# Side-chain swaps in a minibinder against an Actinomycetes glyoxalase

A helical tryptophan was the most distinctive residue of the site on this Actinomycetes glyoxalase, which also took in a leucine-bearing helix and a threonine-rich loop. Every structure and binding effect described here was computed, and none was measured.

Target sequence: MSTTDTRSPQNVTTTATTFSSTTDLTSALIRAAIAHGEHENRTGAADPNWPDWYAAYMVAEQAGTEPPL

Starting binder sequence: QNLSSKWDPGWRFIASFQINLVKANPKPEATAELLTTIKKIRVKDLSKKKRKRITKFVNRQIREIKNSDSPEKIIDYHTDAIIAMGDALQ

Computed backbone of the complex, before any changes:
């Protein structure tokens, strides 16, 4: 790739979370739902605390950090 | 906006993004798809009776959004649905 990539995190982990459109948020929710299903498979139980888990997942995804397990 | 401090923190976080994004660009189809998606996810926590009632209410909001060409009405229908889902788990 010949372009200079200035969007690099510059070795800084950020917790800022943004979405550019409702469609982007919808896609992020679907990805979080799939990942949460895998989480519940690992724990073997339904998780009634899914909103906190989804929020943590979406934050980690945008920050490029480790998602919740 | 009147986000309840009694909601769980994750719902408040997700709801604020939804409300803000819809207010910025209240397109009927995209708003309806977002609300359909979050409805399916959120109602899993509800008892059978609440789930039926909340799903019916939210489905009505989705229909009104799809049939509306008023940005203010689209925003209101979506917000009402988000509040109803948040309050149902109180």
């Amino acid at each position: 790739m010949s372009t200079t990539d200035t969007r690099s995190p510059q070795n800084v982990t950020t917790t800022a979370t943004t979405f550019s459109s409702t469609t982007d948020l919808t896609s992020a929710l679907i990805r979080a739902a799939i990942a949460h299903g895998e989480h519940e498979n690992r724990t073997g139980a339904a998780d009634p605390n899914w909103p906190d888990w989804y929020a943590a997942y979406m934050v980690a995804e945008q920050a490029g950090t480790e998602p919740p397990l | 906006q009147n986000l309840s401090s009694k909601w769980d923190p994750g719902w408040r976080f997700i709801a604020s993004f939804q409300i803000n994004l819809v207010k910025a660009n209240p397109k009927p189809e995209a708003t309806a798809e977002l609300l359909t998606t979050i409805k399916k996810i959120r109602v899993k926590d509800l008892s059978k009776k609440k789930r039926k009632r909340i799903t019916k209410f939210v489905n009505r909001q989705i229909r009104e959004i799809k049939n509306s060409d008023s940005p203010e009405k689209i925003i209101d229908y979506h917000t009402d649905a988000i509040i109803a889902m948040g309050d149902a788990l109180q």

The 90-residue binder met the target mainly through two helices. Helix 1 reached from target D52 to the loop around F19, while helix 2 ran from target T22 to the tryptophan, W50. Swaps always refer to the binder. Each variant was made from, and compared with, the working design, meaning the best one up to that point.

## 1. D45Q

Once D45Q was introduced, the predicted interaction persisted essentially unaltered. In helix 2, D45 had hydrogen-bonded to target W50 and rested against it. Glutamine kept the packing but bonded to the backbone of target D47 instead, apparently an even trade. D45 was retained.

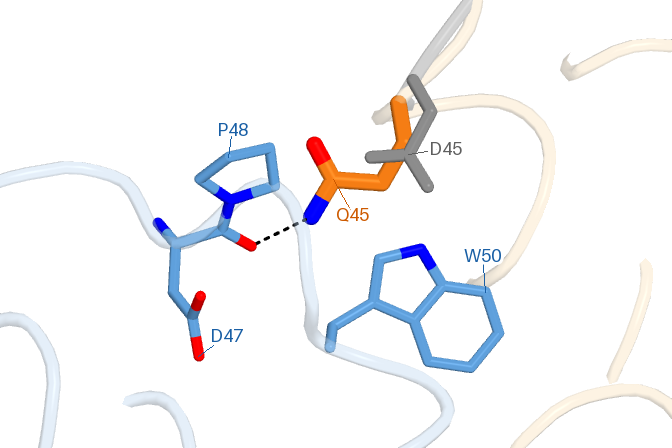
D45Q, with the old side chain in gray, the new one in orange, and target D47, P48 and W50 in blue. Throughout, dashed lines are the polar contacts of just the one model drawn; the text goes by what most predictions agree on, which may be fewer bonds.

## 2. L34Y

Our calculations indicated that L34Y disfavored complex formation. L34, in helix 2, had nestled among target T22, L25 and T26, whereas the variant could not be placed reliably. Tyrosine may have been too bulky for that space.

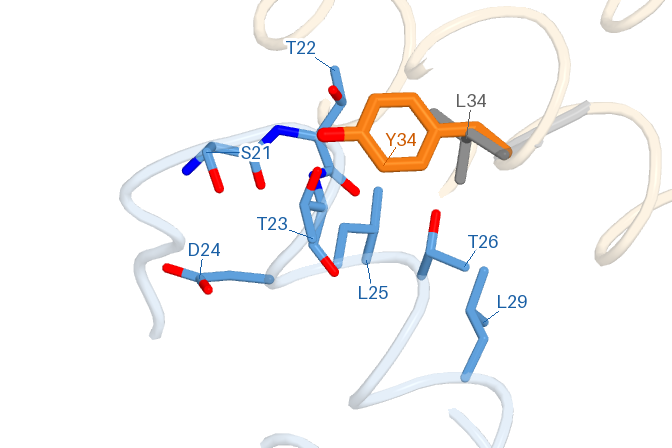
L34Y laid onto the earlier design's pose, near target T22, L25 and T26.

## 3. F17E

When F17E was introduced, the modelled complex was tighter. In helix 1, phenylalanine had lain against target T17 and F19. Glutamate kept those contacts, added target T18, and hydrogen-bonded to the backbone of T18 and F19. A carboxylate can accept bonds from a loop's exposed amides, which probably explained the gain. F17E entered the working design.

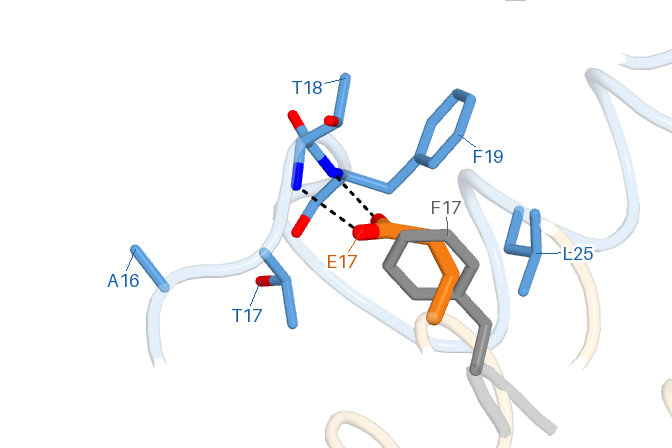
F17E beside target T17, T18 and F19.

## 4. E33R+L34F

With E33R+L34F in place, the predicted interaction weakened sharply. Both original residues had contacted target T26, with L34 also reaching T22 and L25, but no dependable arrangement emerged for the variant. Crowding by a ring at position 34 would fit the L34Y result, although the arginine's effect was not separated.

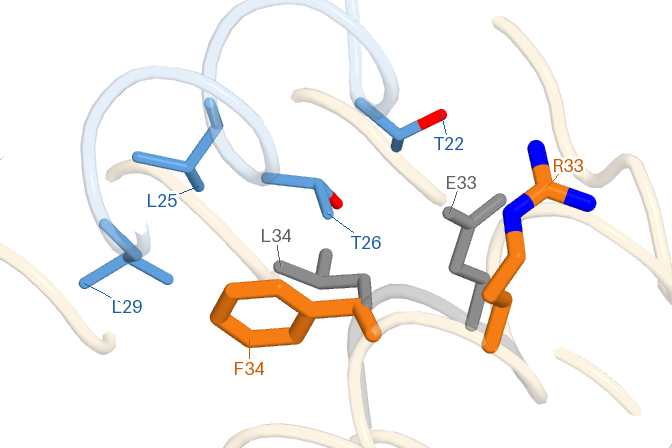
E33R+L34F superimposed on the earlier design's pose, with target T22, L25, T26 and L29.

## 5. E17L

The calculations indicated that E17L disfavored binding. Leucine settled against target F19 and L25 but gave up glutamate's hydrogen bonds to the loop. Like phenylalanine, it offered only nonpolar contact, suggesting that the backbone bonds were what set E17 apart.

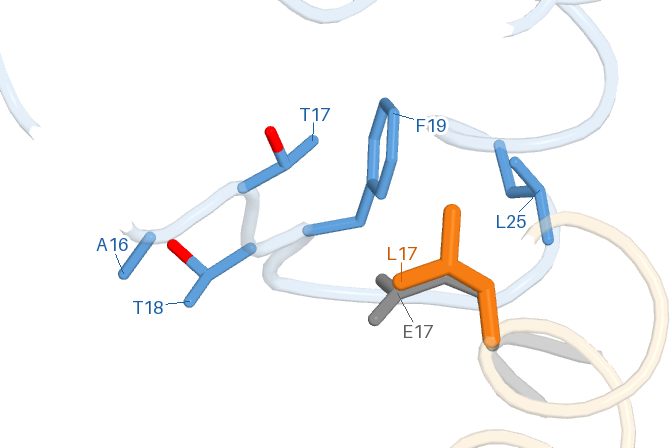
E17L with target T17, T18, F19 and L25.

## 6. F13E

When F13E was introduced, the modelled complex was much weaker. F13, in helix 1, had bridged target T18 and F19 in the loop and A55 and V59 in a helix. Glutamate only grazed target T17, and binder E17 lost its hold on target T18. A charge probably suited this largely nonpolar patch poorly.

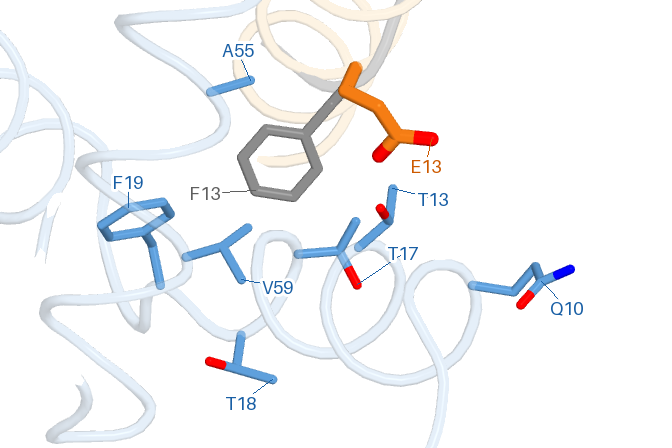
F13E among target T17, T18, F19, A55 and V59.

## 7. F13I+I38V

Once F13I+I38V was introduced, the computed interaction weakened. I13 made no lasting contact with the target, and V38 in helix 2 merely brushed target L29, against which isoleucine had packed. Both smaller side chains seemed to fall short of their partners, so neither could be blamed alone.

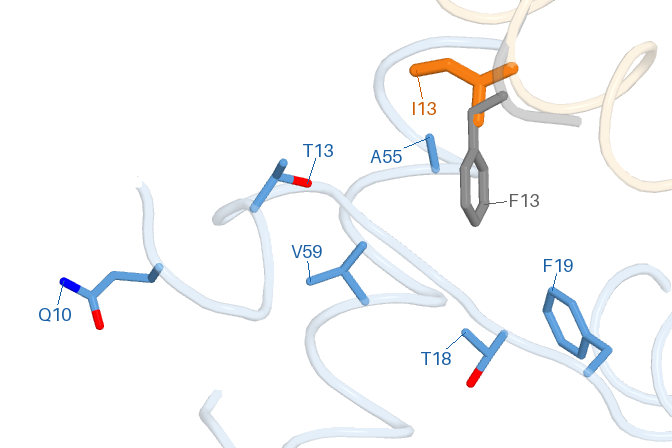
F13I with target T18, F19, A55 and V59.

## 8. I14K

Our calculations indicated that I14K strongly disfavored complex formation. I14, in helix 1, had made only glancing contact with target L29, P51, Y54 and A55, yet the variant's placement became uncertain. Burying a charge in these nonpolar surroundings may have been costly.

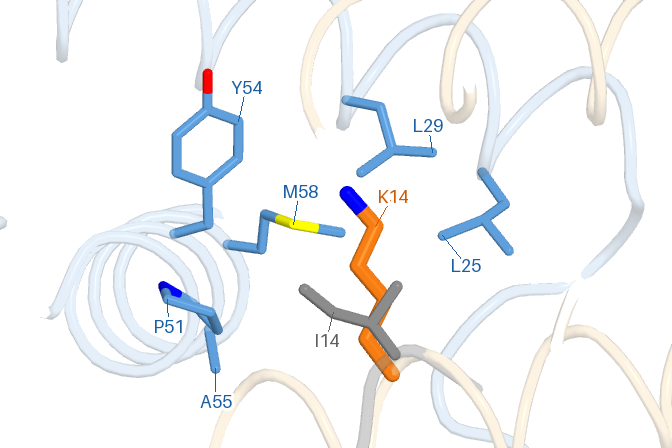
I14K laid onto the earlier design's pose, amid target L29, P51, Y54 and A55.

## 9. R42I

When R42I was introduced, the predicted complex was much tighter. Both side chains at this helix 2 position leaned on target W50, but after the swap binder L89, in helix 4, did so too. A compact, uncharged residue plausibly allowed a snugger hydrophobic cluster around the indole. R42I joined the working design.

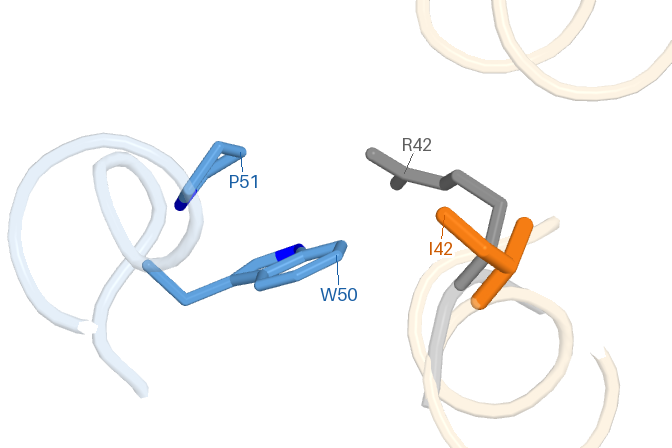
R42I next to target W50 and P51.

## 10. V22Y

With V22Y in place, the modelled interaction weakened. Valine and tyrosine alike only skimmed target T22, so the local contact did not explain the result. Elsewhere, binder Q18 lost target L25 while binder I14 and A30 gained contacts, perhaps reflecting a shift of helix 1.

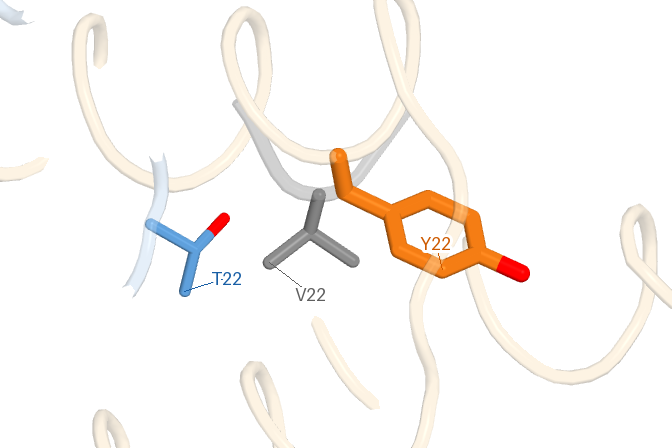
V22Y beside target T22.

## 11. A30E

The calculations indicated that A30E was roughly neutral toward complex formation. In helix 2, alanine had scarcely reached target T22 and T23, whereas glutamate hydrogen-bonded to T22. That bond may have done little more than replace one to water. A30 was retained.

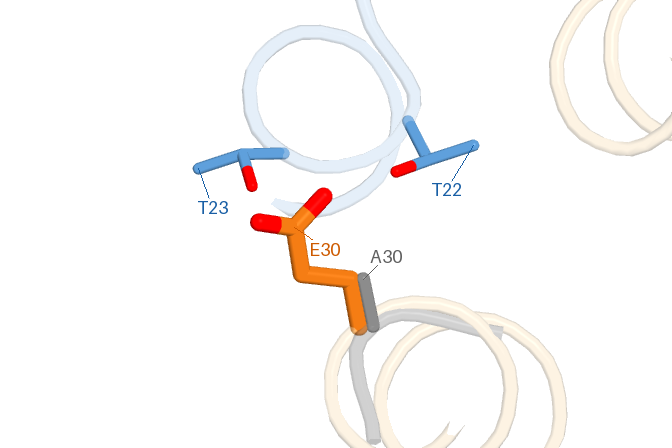
A30E near target T22 and T23.

## 12. Q18R

When Q18R was introduced, the predicted complex was far weaker. Q18, in helix 1, had rested on target L25, and the variant yielded no trustworthy binding geometry. Arginine's length and charge were possibly hard to accommodate against that leucine.

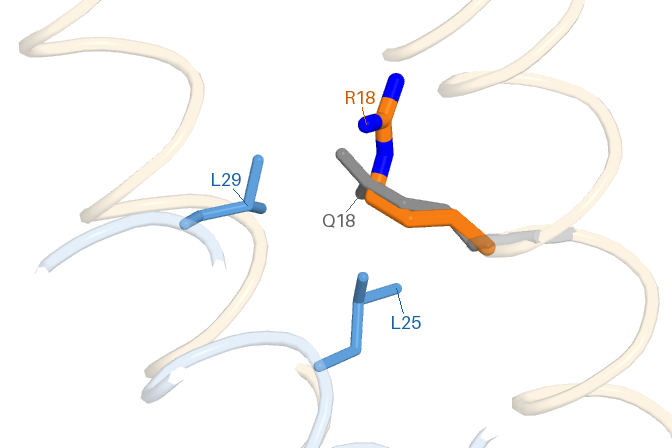
Q18R with target L25 and L29.

## 13. D8S+D45R

Once D8S+D45R was introduced, the computed interaction strengthened. R45 still lay against target W50, but exchanged the hydrogen bond to it for one to target H36 and a salt bridge with E40. At loop position 8, contact with target P51 and D52 stayed faint, though serine removed a negative charge near D52. Either swap could have improved the electrostatics, and both entered the working design.

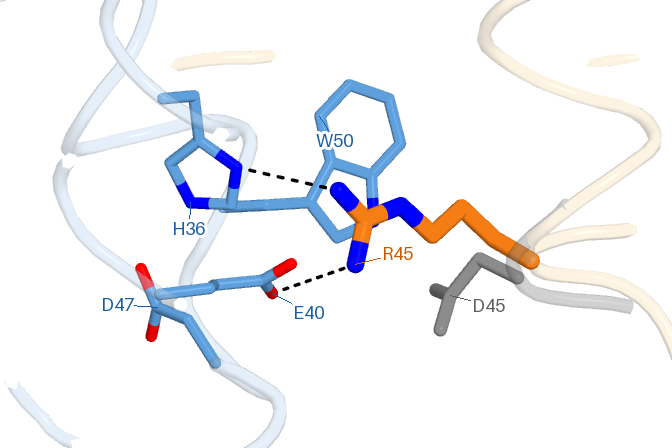
D45R with target H36, E40, D47 and W50.

## 14. E33K+R45H

Our calculations indicated that E33K+R45H was about neutral toward binding. H45 kept the packing on target W50 without the bonds to H36 and E40, while K33 made fuller contact with target T26. Either lysine offset a loss, or arginine's polar contacts mattered little. Neither swap was carried forward.

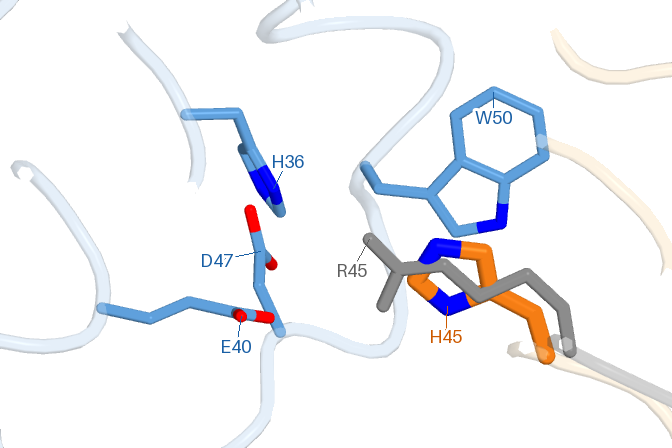
R45H near target H36, E40 and W50.

## 15. E33T

When E33T was introduced, the modelled complex was scarcely different in strength. Both residues made only marginal contact with target T26, suggesting a tolerant position at the rim of the interface. E33 stayed.

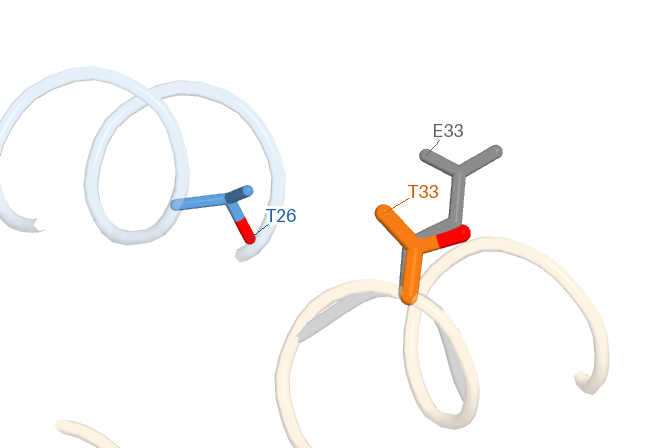
E33T beside target T26.

## 16. L21T+R45V

With L21T+R45V in place, the predicted interaction weakened. In helix 1, threonine kept leucine's contacts with target F19, S21 and T22 but no longer reached T17 or L25. V45 retained only target W50. Because variant 14 had tolerated losing the same arginine bonds, position 21 was the likelier cause, although it was not tested alone.

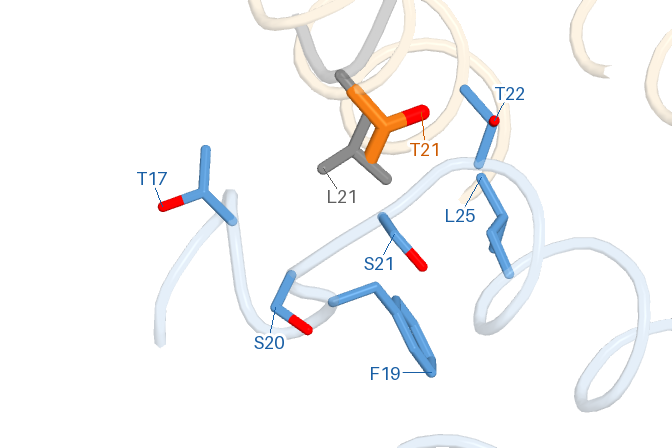
L21T among target T17, F19, S21, T22 and L25.

## 17. A30H+T37H

The calculations indicated that A30H+T37H was essentially neutral toward complex formation. H30 settled against target T23, and H37 added target I30 to threonine's contact with T26. Broader contact along this edge of helix 2 apparently brought no net benefit, and the working design was unchanged.

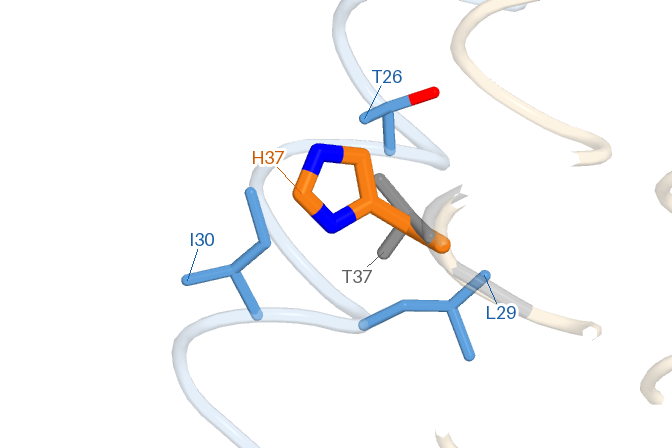
T37H with target T26, L29 and I30.

## 18. F13L

When F13L was introduced, the computed complex was weaker. Leucine met target T17 but lost the ring's contacts with T18, F19, A55 and V59. Together with the glutamate and isoleucine variants, this suggested that the position needed phenylalanine's size and flat shape as well as its hydrophobicity.

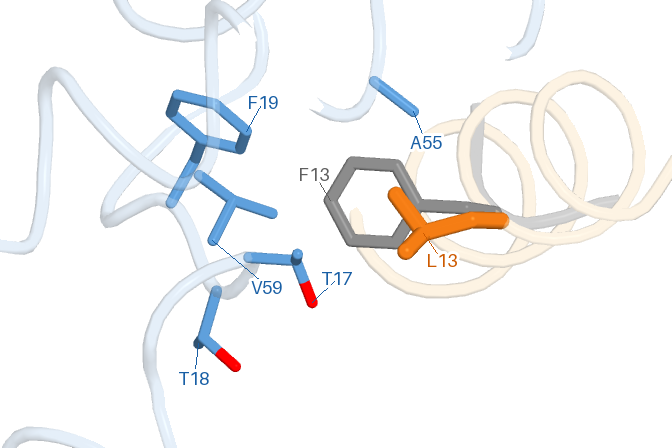
F13L near target T17, T18, F19, A55 and V59.

## The final design

The best design overall was variant 13, which carried D8S+F17E+R42I+D45R and was predicted to bind far better than the starting binder.

Final binder sequence: QNLSSKWSPGWRFIASEQINLVKANPKPEATAELLTTIKKIIVKRLSKKKRKRITKFVNRQIREIKNSDSPEKIIDYHTDAIIAMGDALQ

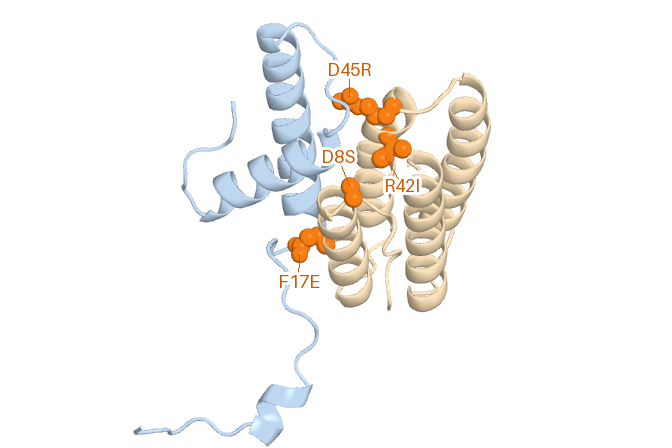
The whole final complex, with the target in pale blue, the binder in pale orange, and side chains that differ from the start as orange spheres.

## What this target wants from a binder

On binder helix 1, the predictions favored an aromatic ring at position 13 to span target F19, A55 and V59, and glutamate at 17 to bond with the backbone of target T18 and F19. Around target L25 and L29, they favored keeping binder Q18 and the aliphatic I14, L21, L34 and I38, though L21 and I38 were changed only in paired swaps.

At target W50, the models preferred hydrophobic isoleucine at position 42, alongside binder I41 and L89. Serine at 8 with arginine at 45 was favored over the original aspartates, but the salt bridge to target E40 was not shown to be essential.

The predictions argued against glutamate or smaller aliphatic residues at 13, nonpolar residues at 17, positive charges at 14, 18 or 42, and bulky rings at 22 or 34. Binder positions 30, 33 and 37 accepted several polar side chains, but added contacts there brought no clear gain in predicted binding.